The target is the ribosomal silencing factor RsfS from Pseudomonadota.

Target sequence: MKSSSSPEHTPPSVPNPTSLQRWVSNPSLLAQTVIQALEDIKAKDIEQLEVRTLTSLFDTLIIASADSTRQTRALARHVEDQVRALGAPILSTEGQHSGEWILVDLGSVIVHIMQPAVRTYYDLTTLWQRPGNRPEAPPRAA

Starting nanobody (VHH) binder, numbered sequentially along the chain: QVQLQESGGGLVQAGGSLRLSCAASGSISYLHPMGWYRQAPGKQREFVAISFAGLTAYAGSVKGRFTISRDNAKNTVYLQMNSLEPEDTAVYYCNVATPAGSYWGQGTQVTVSA

The predicted pose of the binder on its target:
Amino acid sequence: MKSSSSPEHTPPSVPNPTSLQRWVSNPSLLAQTVIQALEDIKAKDIEQLEVRTLTSLFDTLIIASADSTRQTRALARHVEDQVRALGAPILSTEGQHSGEWILVDLGSVIVHIMQPAVRTYYDLTTLWQRPGNRPEAPPRAA
Amino acid sequence: QVQLQESGGGLVQAGGSLRLSCAASGSISYLHPMGWYRQAPGKQREFVAISFAGLTAYAGSVKGRFTISRDNAKNTVYLQMNSLEPEDTAVYYCNVATPAGSYWGQGTQVTVSA
Repeated sequence: MKSSSSPEHTPPSVPNPTSLQRWVSNPSLLAQTVIQALEDIKAKDIEQLEVRTLTSLFDTLIIASADSTRQTRALARHVEDQVRALGAPILSTEGQHSGEWILVDLGSVIVHIMQPAVRTYYDLTTLWQRPGNRPEAPPRAA
Repeated sequence: QVQLQESGGGLVQAGGSLRLSCAASGSISYLHPMGWYRQAPGKQREFVAISFAGLTAYAGSVKGRFTISRDNAKNTVYLQMNSLEPEDTAVYYCNVATPAGSYWGQGTQVTVSA
């Protein structure tokens, strides 16, 4: 499997700029692609949070759940495949071995695929949405 | 594996200040929530503050007095504790949450005398 090891080779000499570069000029296309991939494999409780007014580190946070580690891995793999088909880079993926929490870093979009117990424990959504909804974690500064 | 090293605890009079530090080693980035929890004798461990991707949240009992900050280049989180009260006396634990696991430091004692 050596065909992908030669980064010096350019993509097809005349790519269709409209289709190949749409994700670069349309940030929401990457997020939409992730959401569809999660829906394809029946993720639960999919949340998309736009955070660029709150942080400069990335634009969109997507969190979804699945009950089994087989399903979380399938979700992550499908997200990766669909993002790759779009021509967008995947910077890293973590947690695939255990499957309890898989983190996919797409740069401007960060994807968390978590079993429900892990998601509840860390409550990542509350940090971004409604500080007052968290009984012990009042919120205001953020 | 991730190892956490806390420092900065000690004995201080009420109204005083301390700054805690926690340096993480291993594969940690700004994508991993880091924070502080504390446990007073005879009580359950409770949330104090968390930093994730440039945002922060605080327990109600410390808001306005404690400030968490984070240096992502050093994978280090800080807790500036001002206006300390005797009720803040506890062992303070640093935590980082990753897909590979949740990691805890060994804790640093903070004692606030009246």

All structures and outcomes described here are computed, and none has been confirmed by experiment.

## Candidate 1: L31->I/L55->Q

In the starting binder, L31 in CDR1 rests against target L103, D105 and I110, and L55 in CDR2 against target L54 and W128. Compared with this parent, the binder carrying L31->I/L55->Q shows a predicted loss of affinity and is set aside.

The variant cannot be placed reliably on the target. A polar glutamine may suit the hydrophobic patch poorly, but the effects of the two changes cannot be separated.

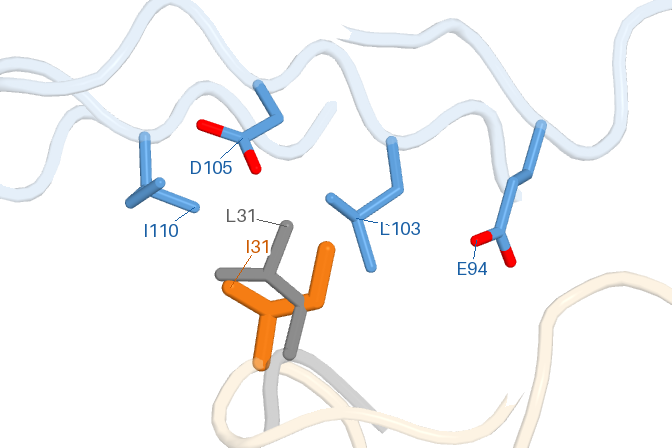
L31->I, with the old side chain in gray, the new one in orange and target E94, L103, D105 and I110 in blue. Dashes in these pictures mark polar contacts in a single prediction; the text follows the consensus of the predictions, so the two can differ.

## Candidate 2: P99->I

Binder P99 in CDR3 lies against target E94 and W101. P99->I is estimated to diminish binding greatly, so the starting binder remains the parent.

No dependable binding geometry emerges. Since isoleucine is also nonpolar, the loss may reflect a need for proline's compact ring or its restraint on the loop backbone.

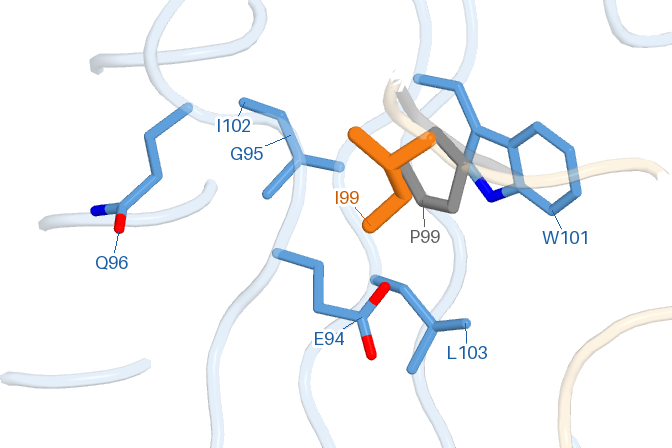
P99->I, superimposed on the parent's pose, near target E94, W101 and L103.

## Candidate 3: F52->M

Binder F52 in CDR2 contacts L124, L127 and W128 on a helical surface of the target. With F52->M, the binder is predicted to hold the target more tightly, and it becomes the parent.

M52 keeps the same partners, while the binder shifts and its L55 gains contact with target P131. Flexible methionine probably adapts to this hydrophobic surface better than a rigid aromatic ring.

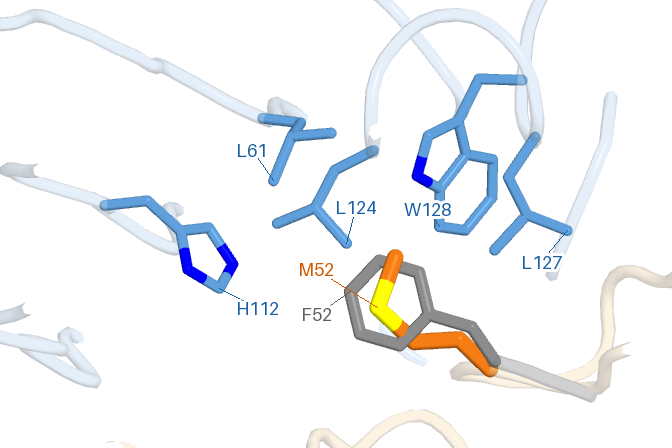
F52->M among target L61, H112, L124, L127 and W128.

## Candidate 4: T98->M

Binder T98 in CDR3 only grazes target W101. The T98->M variant keeps about the same predicted affinity and is not carried forward.

M98 is likewise at the margin of target W101, so the longer side chain appears to add little useful contact.

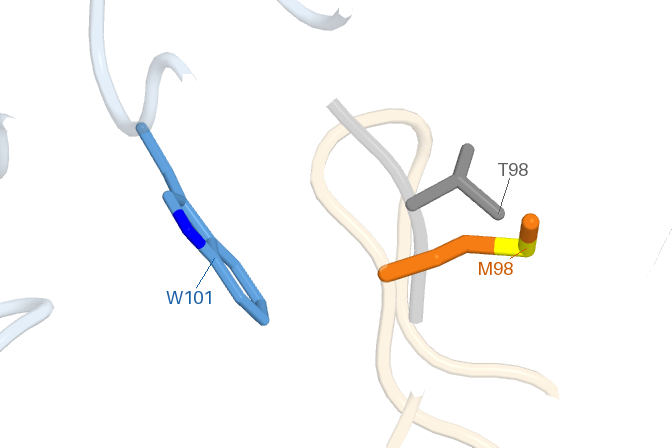
T98->M beside target W101.

## Candidate 5: L55->F/P99->G

In the parent, L55 contacts target L54, W128 and P131, while P99 contacts target E94, W101 and L103. The binder with L55->F/P99->G is predicted to underperform the parent by a wide margin, and neither change is kept.

The modelled complex is too uncertain to assign contacts. Glycine removes the proline ring and may loosen CDR3, while phenylalanine may crowd its site. Either or both could account for the loss.

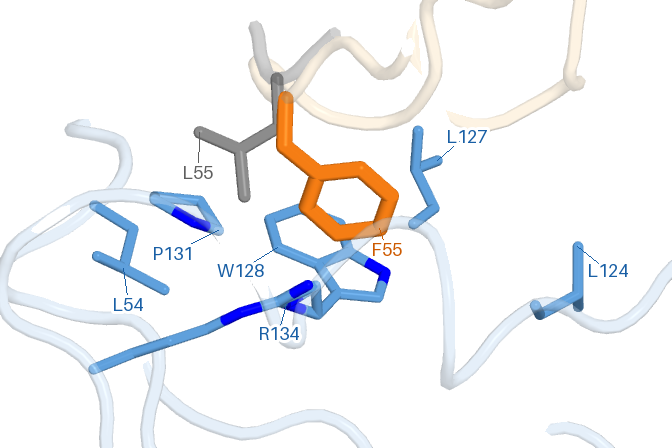
L55->F, superimposed on the parent's pose, near target L54, L127, W128 and P131.

## Candidate 6: L55->V

Binder L55, which sits against target L54, W128 and P131, now changes alone. Computed affinity improves with L55->V, and this candidate becomes the parent.

V55 contacts target L54 and W128 and adds L127, although contact with P131 is absent in this model. The shorter, branched side chain remains hydrophobic and may settle more snugly against the target helix.

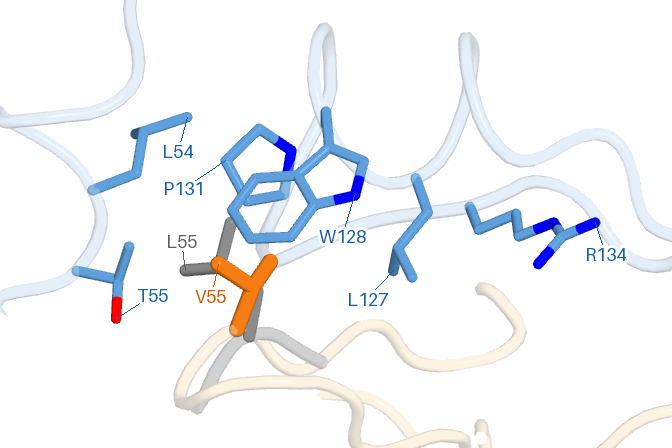
L55->V near target L54, L127, W128 and P131.

## Candidate 7: Y58->L/P99->F

Binder Y58 in CDR2 shares a main-chain hydrogen bond with target R134, and binder P99 meets target E94, W101 and L103. Relative to the parent, the binder carrying Y58->L/P99->F shows a large predicted loss of affinity and is discarded.

Its placement on the target is unresolved. Removing the proline is a plausible cause, given the earlier candidates, but a contribution from Y58->L cannot be excluded.

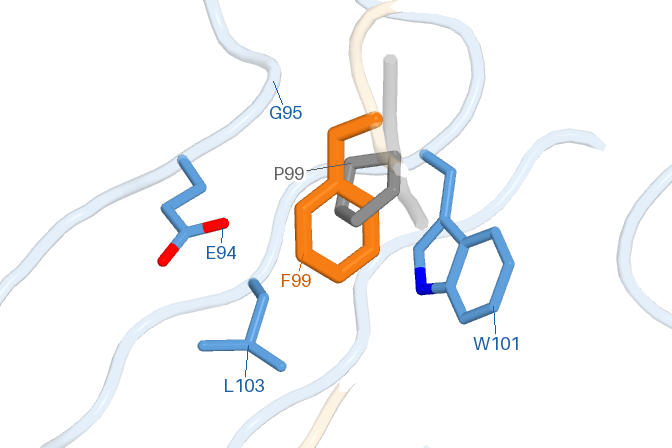
P99->F with target E94, G95, W101 and L103.

## Candidate 8: P99->D

Aspartate replaces binder P99, whose ring lies against target E94, W101 and L103. The calculation estimates that P99->D sharply weakens binding, and the parent stands.

Again, no reliable arrangement is obtained. A negative charge beside target E94 could be unfavorable, but every candidate lacking P99 fares badly, which points to the missing ring as the shared cause.

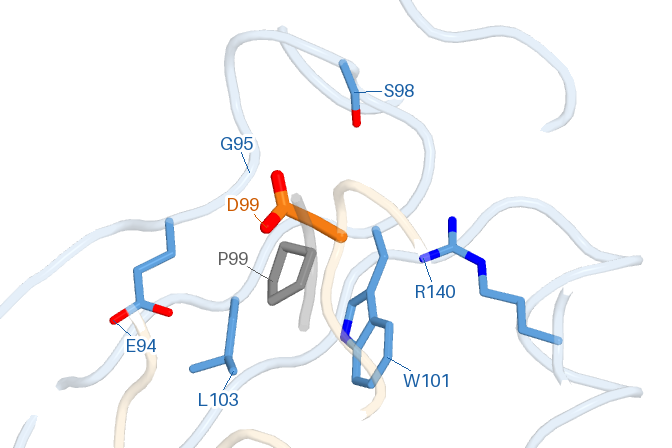
P99->D with target E94, W101, L103 and R140.

## Candidate 9: S102->E

Binder S102 in CDR3 makes only glancing contact with target Y122. With S102->E, the binder is expected to bind more tightly, and it becomes the parent.

E102 lies against target Y121 and forms a hydrogen bond with it. Elsewhere, binder I50 gains contact with target R134. Glutamate probably supplies both the reach and the acceptor needed to engage the tyrosine hydroxyl.

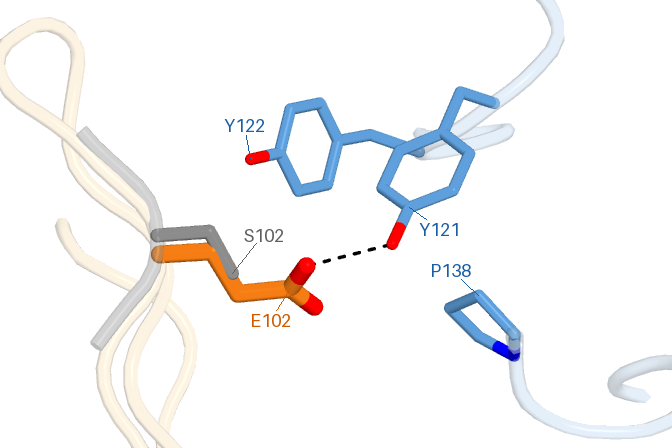
S102->E near target Y121, Y122 and P138.

## Candidate 10: A53->G/Y58->H

Binder A53 in CDR2 makes a backbone hydrogen bond to target T55 and touches target W128, while binder Y58 now only brushes target G132. The A53->G/Y58->H variant gains predicted affinity, and both changes pass into the parent.

G53 keeps the hydrogen bond but loses the W128 contact, and H58 lightly touches target G132 and R134. Binder Y30 and L31 both gain contact with target F58, and binder I50 exchanges target R134 for L127. Removing a methyl group may let the loops settle closer to the hydrophobic surface, although neither change is tested alone.

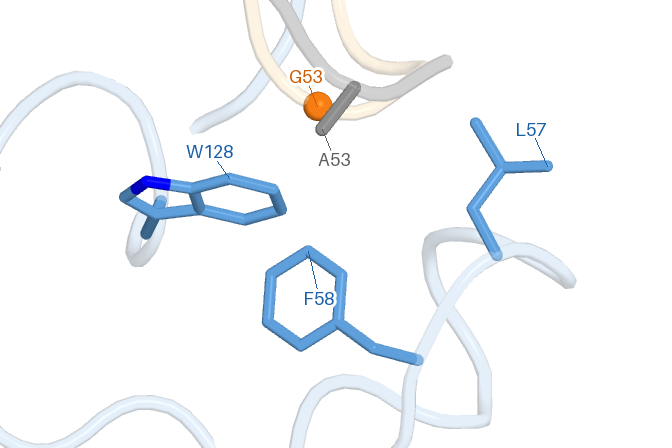
A53->G beside target L57, F58 and W128.

## Candidate 11: E102->K

This change reverses the charge of binder E102, which contacts and hydrogen-bonds to target Y121. The binder with E102->K falls far short of the parent in predicted binding and is dropped.

K102 lies against target Y121 and Y122 but makes no hydrogen bond. Contact with the tyrosines alone appears insufficient, and repulsion from nearby target R140 may add to the loss.

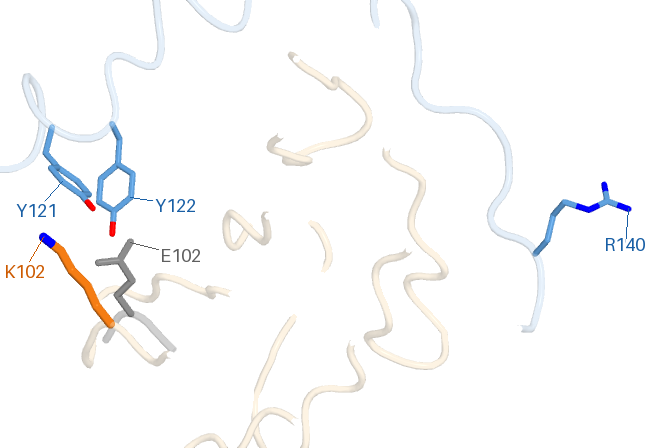
E102->K with target Y121, Y122 and R140.

## Candidate 12: E102->D

Here binder E102, the hydrogen-bond partner of target Y121, keeps its charge and is shortened by one methylene. Modelled affinity is diminished with E102->D, so glutamate stays.

D102 contacts target Y122 instead of Y121, and the hydrogen bond is gone. This suggests that negative charge is not enough without the length to reach Y121.

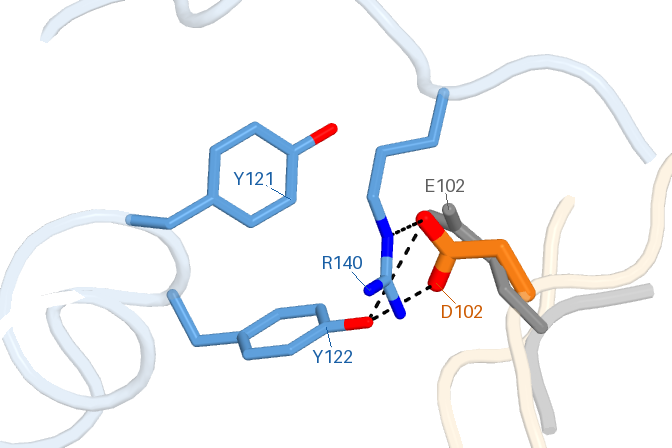
E102->D with target Y121, Y122 and R140.

## Candidate 13: T98->W

Tryptophan replaces binder T98, which has only marginal contact with target W101. Compared with the parent, the binder carrying T98->W shows a steep drop in predicted affinity and is not retained.

W98 merely skims target E94. Binder H58 gains a main-chain hydrogen bond with target R134, while binder I50 loses contact with target L127. Because methionine is tolerated here, the bulky, rigid indole may disturb how the binder sits, though the contacts do not fully explain so large a loss.

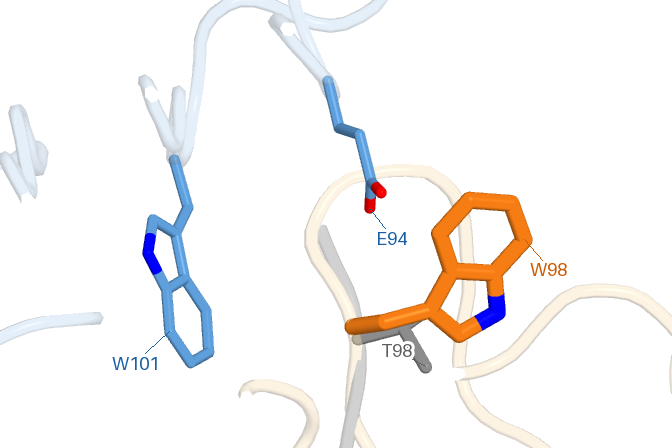
T98->W near target E94 and W101.

## Candidate 14: T56->I

Binder T56 in CDR2 is hydrogen-bonded to target G132, backbone to backbone. T56->I is estimated to leave binding essentially unchanged, and the parent is kept.

I56 lacks that bond and only brushes target P131. The bond may therefore contribute little at this edge of the interface.

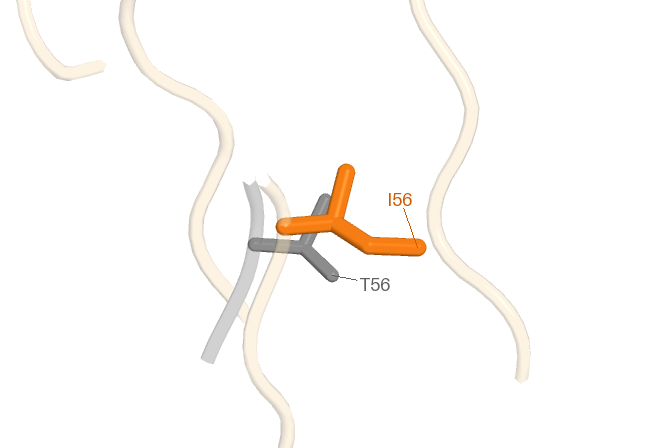
T56->I, with no target residue close enough to be drawn.

## Candidate 15: M52->R

Binder M52 nestles against target L124, L127 and W128. With M52->R, the binder is predicted to bind far more loosely, and methionine is retained.

R52 touches the same residues. Binder H32 gains packing against target E94, while binder L31 loses target F58. The likely cost is burying a charge against a hydrophobic patch that accepts phenylalanine and favors methionine.

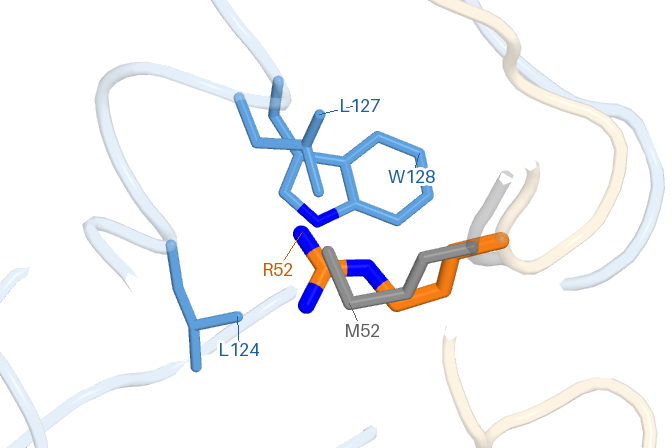
M52->R against target L124, L127 and W128.

## Final design and target preferences

The best design is candidate 10, which carries F52->M/A53->G/L55->V/Y58->H/S102->E. It is predicted to bind far better than the starting nanobody, and its interface is modelled with confidence.

Final sequence: QVQLQESGGGLVQAGGSLRLSCAASGSISYLHPMGWYRQAPGKQREFVAISMGGVTAHAGSVKGRFTISRDNAKNTVYLQMNSLEPEDTAVYYCNVATPAGEYWGQGTQVTVSA

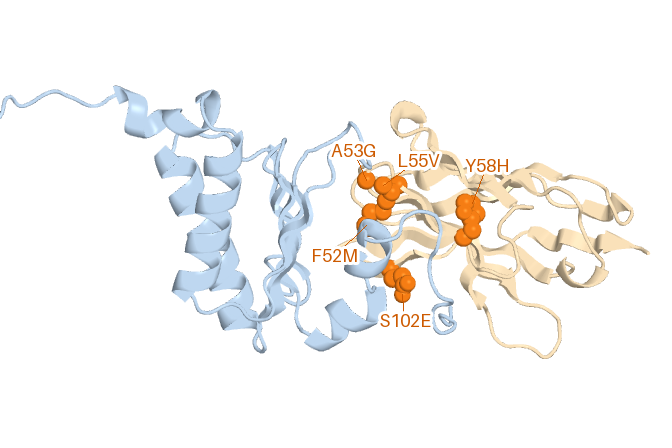
The whole final complex, with the target in pale blue, the binder in pale orange and the side chains that differ from the start as orange spheres.

The predictions favor modestly sized hydrophobic side chains in CDR2. Binder I50, M52 and V55 together cover target L54, L124, L127, W128 and P131, with methionine preferred to phenylalanine at 52 and valine to leucine at 55. Binder G53 keeps a backbone hydrogen bond to target T55, and its benefit is seen only in combination with H58. In CDR1, Y30 and L31 cover the surface around target F58, and H32 hydrogen-bonds to target E94, although none of these binder positions is varied alone.

In CDR3, the predictions favor proline at 99 against target E94, W101 and L103, near binder A97, which meets target W101 and Y122. At binder position 102 they favor glutamate, which is long enough to hydrogen-bond to target Y121. Methionine at binder position 98 and isoleucine at 56 are tolerated without gain. The predictions argue against replacing P99, placing arginine at 52 or tryptophan at 98, and shortening E102 or reversing its charge.